Q: The target is a VapC family toxin of a type II toxin-antitoxin system, from an unclassified Ekhidna.

Target sequence, possibly one domain of the protein: MEKNNLLIDSQILIWSQHEPEKLSKKARDFLLDDRLIKWVSVVSIWELTVKITKGTLKFDFNWNHLFENQPFELLKVEVNHIDKTRTLPFIHKDPFDRLLIAQSIVEGIPLITSDKQIQLYDFPHFKA

Starting nanobody: EVQLVESGGGLVQAGGSLRLSCVASGITFSIRVMAWYRQPPGNERDWVATITIYRTRYADSVKGRFTVSRDNAKNTLYLQMNSLEPEDTATYYCWDFWYNIWGQGTLVTVSS

This is the structural model for those sequences.
């Protein structure tokens, strides 16, 4: 039996580490479901790092703690993920979100997201 | 098996203080995402405070009066409650996010 996979967007990751009381019941249930492999993309790590450097995000992260002590797996960026962004409709303009959508599509891993612009794309996703 | 046990509740006059404890067993405490919730009589459970490796957070109704802390050597989470008001009357629960477990609760009654 094949395990189900879930790709986590940056906002859900922030809440899980800093403000778990803000998680919806649906997002919390997905994060706590041990039948799901929960993927965190290098893209999300990069996006969050950029925001911290700019001073627009006040949350810090210990990535070793996250991957060693919590049920997350790291999803690396591959050339075919990047290449897929070339064919995405221009609904969302943020390059981090576009690459995350492309990874979800190429890998066949549904994305959980509360971002309404991402939800307009035709691909498997869960509304958080 | 992971267990959480709250203690320290009781009857206190308005303006008084209490310190609640939540003792954990079966987990590595220093890396936990934990919270205090309270359930006033006849009402739903309300969030009170959160502690992670990064920060503490408080509900607006308790900011400046309540302090969450932990003692990793004793596997104990604390809630220091000062300037208690009758509206703070509730059963207080500690919660571990990743294990999704609750303690049995400890009753705090604040008399006017």
């Amino acid at each position: 039996m094949e395990k189900n996979n879930l790709l986590i967007d940056s906002q859900i990751l922030i809440w899980s580490q800093h403000e778990p009381e803000k998680l919806s019941k649906k997002a919390r249930d997905f994060l706590l479901d041990d039948r799901l492999i929960k993927w965190v993309s290098v893209v999300s790590i990069w996006e969050l790092t950029v925001k911290i450097t700019k001073g627009t995000l006040k949350f810090d992260f210990n990535w070793n703690h996250l991957f060693e002590n919590q049920p997350f797996e790291l999803l690396k960026v591959e050339v075919n993920h990047i290449d897929k962004t070339r064919t995405l409709p221009f609904i969302h303009k943020d390059p981090f979100d576009r690459l995350l959508i492309a990874q979800s599509i190429v890998e066949g891993i549904p994305l959980i997201t509360s971002d309404k612009q991402i939800q307009l794309y035709d691909f498997p996703h869960f509304k958080a | 098996e992971v267990q959480l046990v709250e203690s320290g509740g009781g009857l206190v006059q308005a303006g008084g203080s209490l310190r609640l404890s939540c003792v954990a067993s079966g987990i590595t405490f220093s890396i936990r995402v934990m919270a205090w919730y309270r359930q006033p009589p006849g009402n739903e459970r309300d969030w009170v405070a959160t502690i992670t490796i990064y920060r503490t957070r408080y509900a607006d109704s308790v900011k400046g009066r309540f302090t969450v802390s932990r003692d990793n050597a004793k596997n104990t989470l604390y809630l220091q409650m000062n300037s208690l008001e009758p509206e703070d009357t509730a059963t207080y629960y500690c919660w571990d996010f990743w294990y999704n477990i609750w303690g049995q609760g400890t009753l705090v009654t604040v008399s006017s």

A: All structures and binding changes here are computed predictions, not laboratory measurements.

Q: Can a nanobody variant with Thr28 to Asp, Ile31 to Leu and Val33 to Thr out-bind the starting design?

A: Yes, it is predicted to, and it becomes the parent for further mutations. In CDR1, position 28 has no steady target contact before or after. Ile31 rests against target His65 and Asn69, and Val33 against target Pro20, whereas Leu31 and Thr33 only graze those partners. These lighter contacts don't explain the gain.

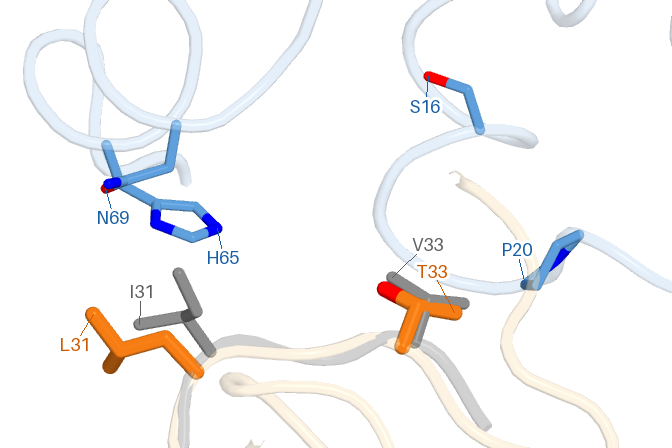
Ile31 to Leu and Val33 to Thr, with old side chains gray, new ones orange, and target residues including Pro20, His65 and Asn69 blue. The close-ups each come from a single predicted structure, whose polar contacts are dashed; the description keeps to bonds found in a majority of the models.

Q: After Arg55 to Phe and Trp98 to Met, does binding go down?

A: Yes, predicted binding drops sharply, with no reliable bound arrangement. In the parent, CDR2's Arg55 lies against target His18, while CDR3's Trp98 spans target Ser16, Leu32, Gln70, Pro71 and Phe72. A slender methionine probably cannot cover that surface as the broad indole ring does, though either mutation could contribute.

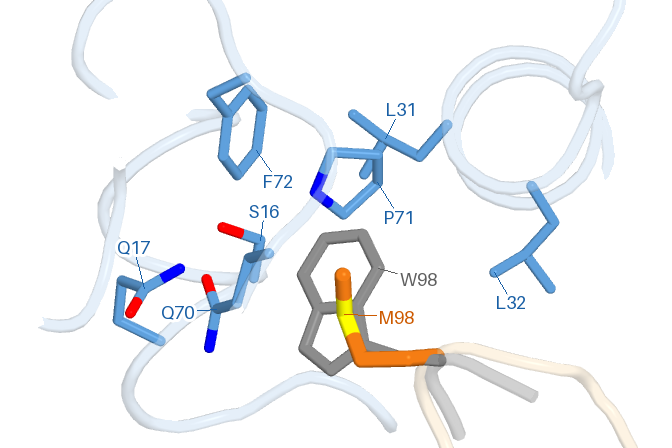
Trp98 to Met, laid onto the parent's pose, near target Ser16, Leu32, Pro71 and Phe72.

Q: Do Leu31 to Ile, Thr52 to Ser and Trp98 to Tyr weaken binding?

A: Yes, greatly in the prediction, which cannot place the variant with confidence. Ile31 restores the starting residue, and CDR2's Thr52 only brushes target Gln17, His18 and Pro20. That makes the loss of Trp98 the likeliest cause, and suggests that a smaller aromatic ring may not suffice.

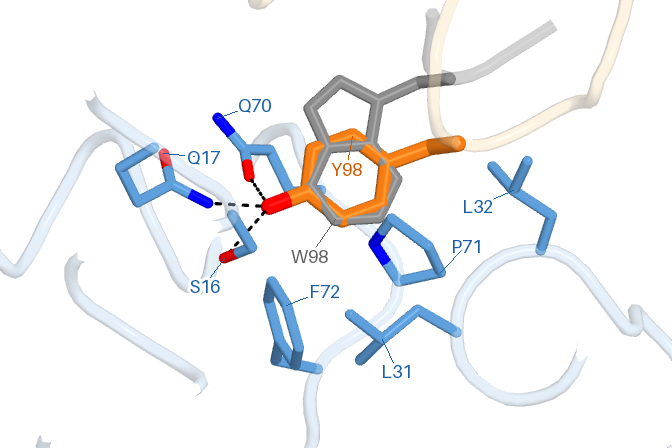
Trp98 to Tyr beside target Leu31, Leu32, Gln70, Pro71 and Phe72.

Q: Can the variant with Ile53 to Gly, Arg55 to Gln and Phe97 to Glu out-bind the parent?

A: No, its predicted binding falls far short, and its placement is uncertain. Glycine removes the side chain that meets target His65, and glutamine alters the one against target His18. CDR3's Phe97 sits among target Pro20, Leu23, Arg28 and Leu32, a mostly nonpolar patch where a carboxylate may be costly despite the arginine.

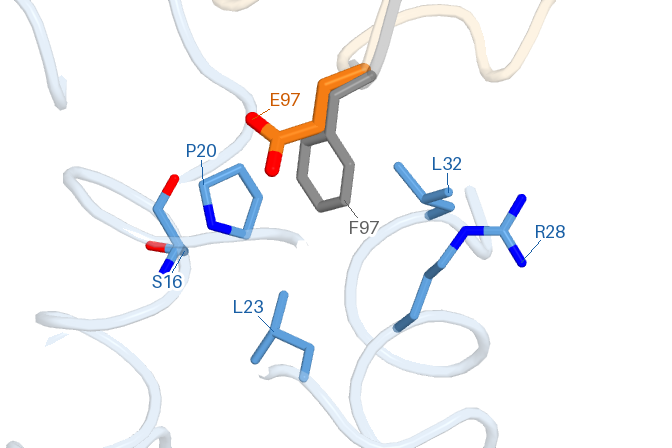
Phe97 to Glu, laid onto the parent's pose, among target Pro20, Leu23, Arg28 and Leu32.

Q: With Met34 to Leu, Arg55 to Asn and Phe97 to Met, does binding go down?

A: No, predicted binding goes up instead, and this becomes the parent. Asn55 trades the arginine's packing for a hydrogen bond to the backbone of target His18. Met97 stays nonpolar but keeps only target Pro20, and CDR1 position 34 has no steady contact either way.

Elsewhere, binder Tyr37 gains a hydrogen bond to target Arg28 and binder Trp95 reaches target Leu32, while binder Thr50 loses its hydrogen bond to target Glu21. The interface may settle into a better fit, but no single mutation can take the credit.

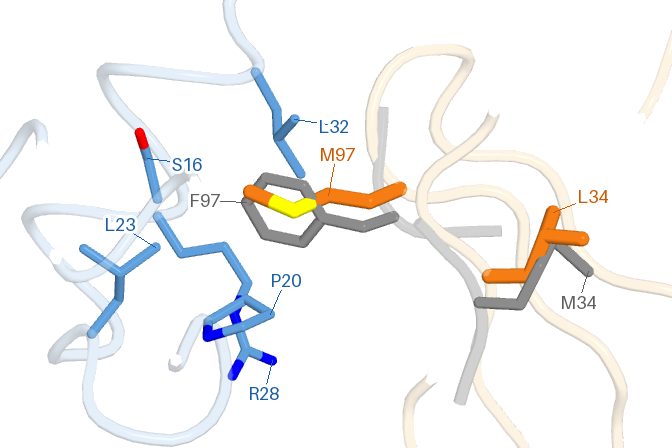
Phe97 to Met and Met34 to Leu, with target Pro20, Leu23, Arg28 and Leu32.

Q: Do Thr33 to Leu and Arg57 to Leu weaken binding?

A: Yes, modelled binding is much weaker, and no trustworthy complex emerges. CDR2's Arg57 forms salt bridges with target Glu19 and Glu21, despite the like charge of target Lys22 nearby. Leucine cannot pair with those acids. At position 33 it may also crowd target Pro20 and Gln70, which threonine just skims.

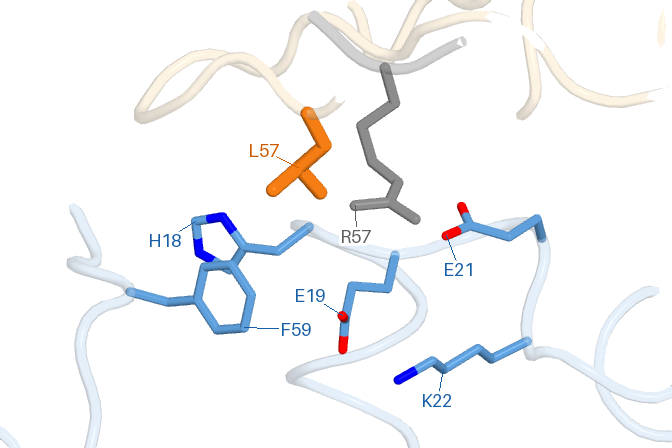
Arg57 to Leu near target Glu19, Glu21 and Lys22.

Q: Can Leu31 to Gly, Thr52 to Glu and Asn100 to Lys together beat the parent?

A: No, computed binding falls far short, without a dependable pose. Glycine gives up light contacts with target His65 and Asn69. The other mutations introduce charges where Thr52 brushes target Gln17 and CDR3's Asn100 leans on target Leu32. Neither partner offers an opposite charge, which may be part of the cost.

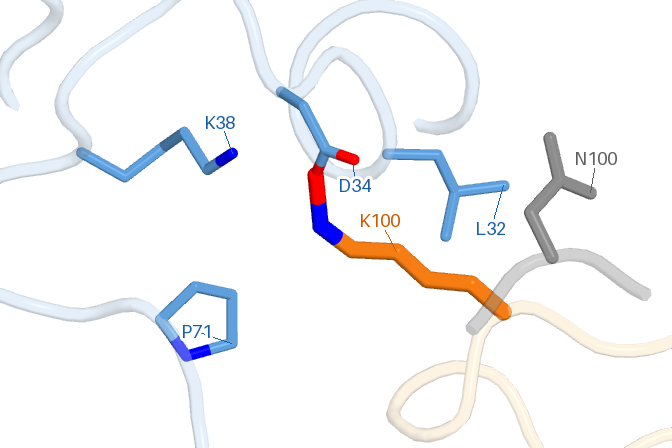
Asn100 to Lys near target Leu32, Asp34, Lys38 and Pro71.

Q: After Arg32 to Trp and Tyr54 to Asn, does binding decline?

A: Yes, predicted binding declines steeply. CDR2's Tyr54 nestles against target Gln17, His18, Phe61 and Asn62, and hydrogen-bonds to the backbone of that asparagine. Binder Asn54 instead bonds to the backbone of target Lys58 and Asp60. Binder Tyr37 and Asn55 lose their hydrogen bonds, and binder Ile53 leaves target His65.

CDR1 actually gains contact: Trp32 lies against target His65, Asn69 and Gln70, where arginine only grazes Asn69, and binder Leu31 and Thr33 engage more closely. Those additions apparently cannot offset the disruption around CDR2.

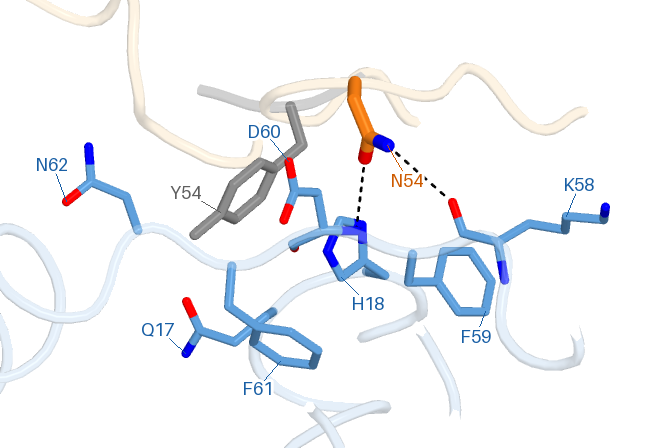
Tyr54 to Asn among target Gln17, His18, Lys58, Asp60, Phe61 and Asn62.

Q: Do Thr50 to Tyr, Thr52 to Tyr and Arg57 to Lys weaken binding?

A: Yes, severely in the model, leaving the binding geometry unresolved. Thr50 rests on target Pro20 and Thr52 skims target Gln17, so two large rings may overfill this part of CDR2. Lysine keeps the positive charge but may not bridge target Glu19 and Glu21 as arginine's forked tip does.

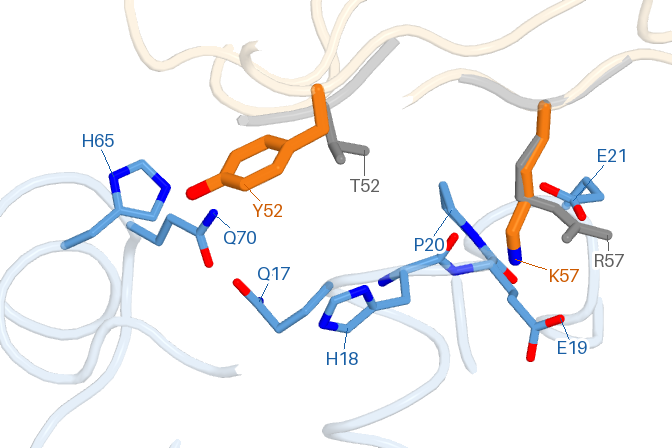
Arg57 to Lys and Thr52 to Tyr, laid onto the parent's pose, near target Gln17, Glu19, Pro20 and Glu21.

Q: Can the variant with Arg57 to Phe and Asn100 to Tyr out-bind the parent?

A: No, it is expected to bind far worse and has no convincing pose. Phenylalanine offers bulk but no charge for target Glu19 and Glu21. The missing salt bridges are a plausible cause, although the larger residue at position 100 may also fit poorly against target Leu32.

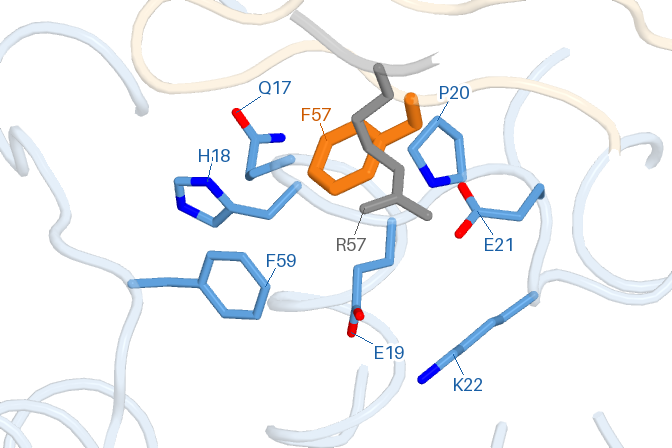
Arg57 to Phe beside target His18, Glu19, Glu21 and Lys22.

Q: After Phe29 to Val and Arg32 to Gln, does binding go down?

A: No, predicted binding rises, and both CDR1 mutations carry into the new parent. Position 29 makes no steady target contact with either side chain, and Gln32 gives up the arginine's faint touch on target Asn69. The contacts don't account for the improvement; an effect on loop shape is one possibility.

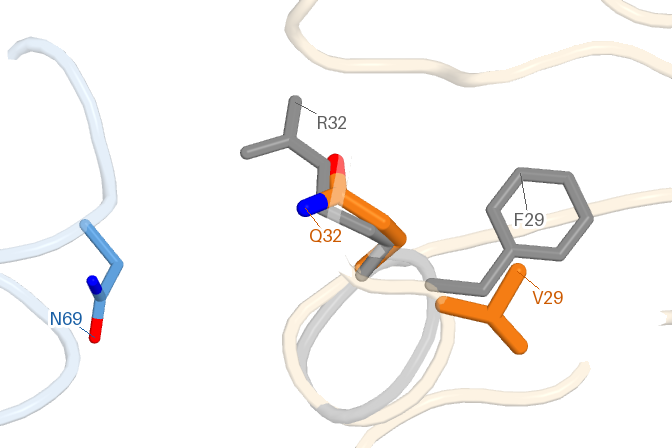
Arg32 to Gln and Phe29 to Val, with target Asn69.

Q: Do Thr50 to Val and Tyr54 to Asp weaken binding?

A: Yes, predicted binding weakens greatly. Val50 rests on target Pro20 just as threonine does. Asp54, however, replaces the tyrosine's broad packing and its backbone bond to target Asn62 with a hydrogen bond to target His18, and binder Trp98 loses touch with target Leu31. As with Asn54, a short polar side chain seems a poor substitute for the ring.

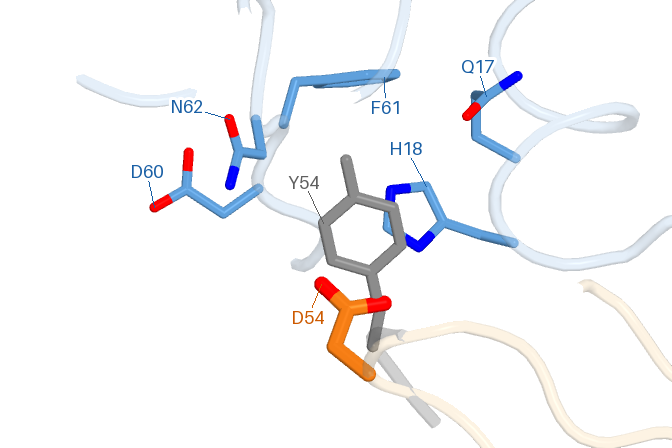
Tyr54 to Asp among target Gln17, His18, Asp60, Phe61 and Asn62.

Q: Can Arg57 to Tyr with Asn100 to Arg improve on the parent?

A: No, modelled binding falls far short, and the variant cannot be reliably positioned. Tyrosine can donate a hydrogen bond but cannot form salt bridges with target Glu19 and Glu21. The added arginine preserves the net charge, but at a position facing target Leu32, suggesting that where the charge sits matters.

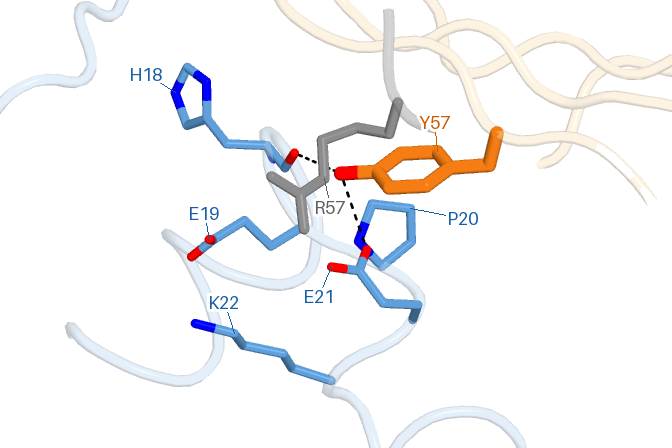
Arg57 to Tyr near target Glu19, Pro20, Glu21 and Lys22.

Q: With Thr33 to Leu, Tyr54 to Phe and Arg57 to Ile, does binding drop?

A: Yes, computed binding drops a long way, with no clear bound orientation. Phe54 keeps a ring for the site between target His18 and Asn62 but lacks the hydroxyl. Because Ile57 also removes the salt-bridging charge and Leu33 adds bulk near target Pro20, the hydroxyl's own value remains unknown.

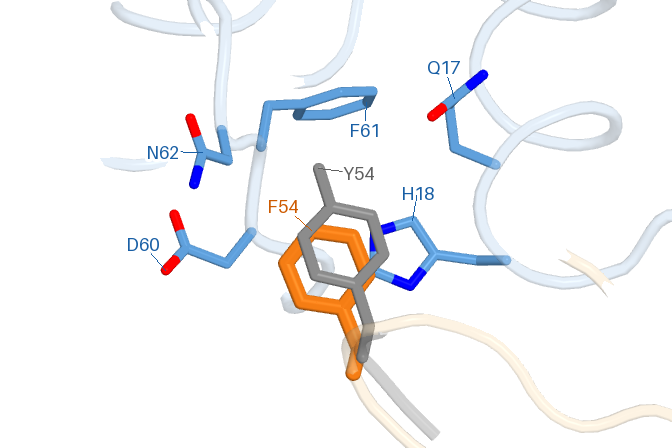
Tyr54 to Phe, laid onto the parent's pose, beside target Gln17, His18, Phe61 and Asn62.

Q: Do Leu31 to Phe, Thr33 to Leu and Tyr54 to Trp weaken binding?

A: Yes, the predicted loss is large, and no pose is dependable. All three enlarge a side chain: position 31 near target His65, position 33 near target Pro20, and position 54 against target His18 and Phe61. Crowding is a reasonable guess, as is losing the tyrosine's bond to the target backbone.

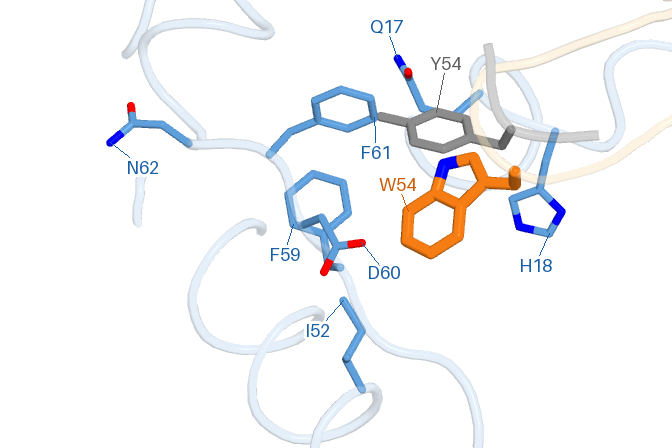
Tyr54 to Trp among target Gln17, His18, Phe59, Phe61 and Asn62.

Q: Can the variant with Asn55 to Asp, Arg57 to Lys and Trp95 to Ser out-bind the parent?

A: No, it falls far short in the prediction. Asp55 loses the backbone hydrogen bond to target His18, plausibly because its side chain lacks a donor. Lys57 only brushes target His18, Glu19 and Phe59, forming no salt bridge despite its charge. In CDR3, Ser95 gives up the tryptophan's contacts with target Arg28 and Leu32, and binder Trp98 also loses that leucine. Any of these losses could contribute.

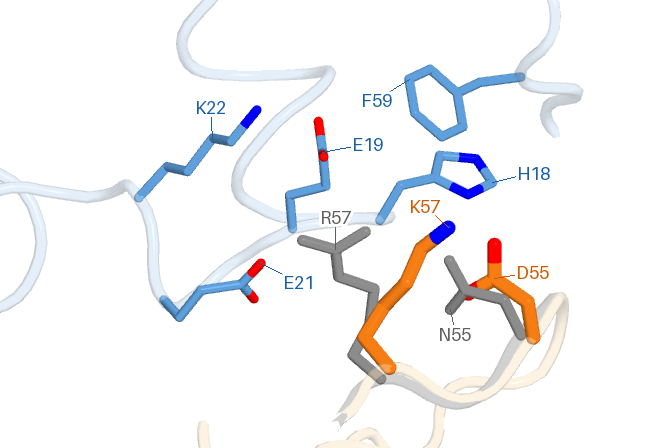
Arg57 to Lys and Asn55 to Asp near target His18, Glu19, Glu21 and Phe59.

Q: After Thr33 to Tyr, Tyr54 to Thr and Met97 to Tyr, does binding go down?

A: Yes, predicted binding falls heavily, and the complex is poorly defined. Thr54 lacks the ring that lies against target Gln17, His18, Phe61 and Asn62. Binder Thr33 and Met97 both border target Pro20, so tyrosines at both positions may also compete for space.

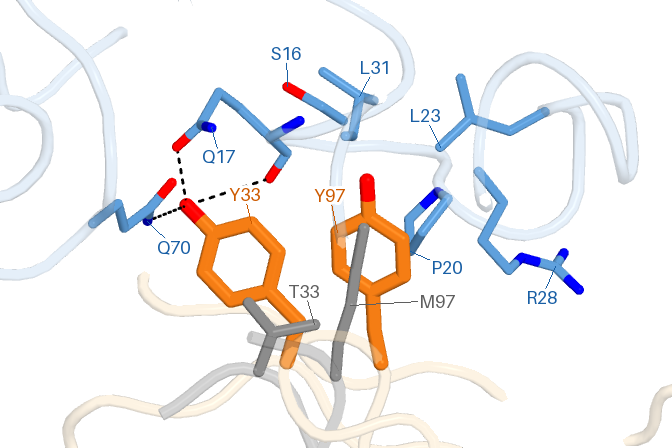
Met97 to Tyr and Thr33 to Tyr around target Pro20, Leu23, Arg28 and Gln70.

Q: Which design comes out best overall?

A: The one carrying Thr28 to Asp, Phe29 to Val, Ile31 to Leu, Arg32 to Gln, Val33 to Thr, Met34 to Leu, Arg55 to Asn and Phe97 to Met. It is predicted to bind far better than the start, with a confidently modelled interface.

Final nanobody: EVQLVESGGGLVQAGGSLRLSCVASGIDVSLQTLAWYRQPPGNERDWVATITIYNTRYADSVKGRFTVSRDNAKNTLYLQMNSLEPEDTATYYCWDMWYNIWGQGTLVTVSS

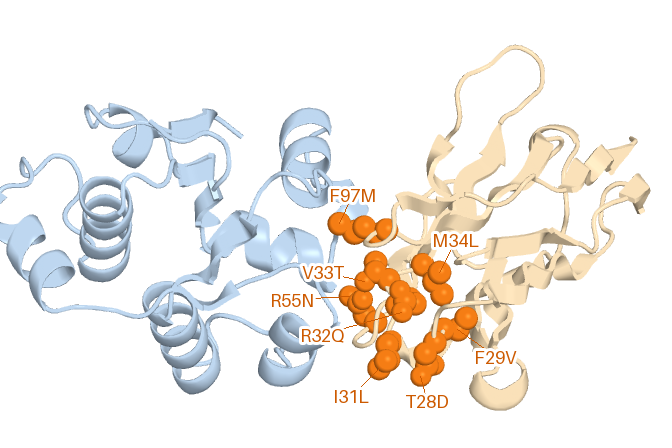
The whole final complex, with the target pale blue, the binder pale orange and side chains that differ from the start as orange spheres.

Q: What does this target want from a binder?

A: The predictions favor an interface carried by CDR2 and CDR3, with three apparent anchors. Tyr54 supplies a ring for target Gln17, His18 and Phe61, plus a hydrogen bond to the backbone of target Asn62. Arg57 pairs with target Glu19 and Glu21. Trp98 spreads a large aromatic surface over target Ser16, Leu31, Leu32 and Gln70 through Phe72.

Around these, the favored design places framework Trp47 against target Glu21, compact Thr50 and nonpolar Met97 on target Pro20, and Ile53 on target His65. Asn55 offers an amide to the backbone of target His18, while Trp95 and Asn100 meet target Leu32.

The predictions disfavor every variant that replaces an anchor, even with a similar residue, as well as those adding bulk at binder positions 33, 50, 52 or 100. The favored CDR1 touches the target only lightly. Since the mutations always come in groups, each of these single-position preferences remains an inference.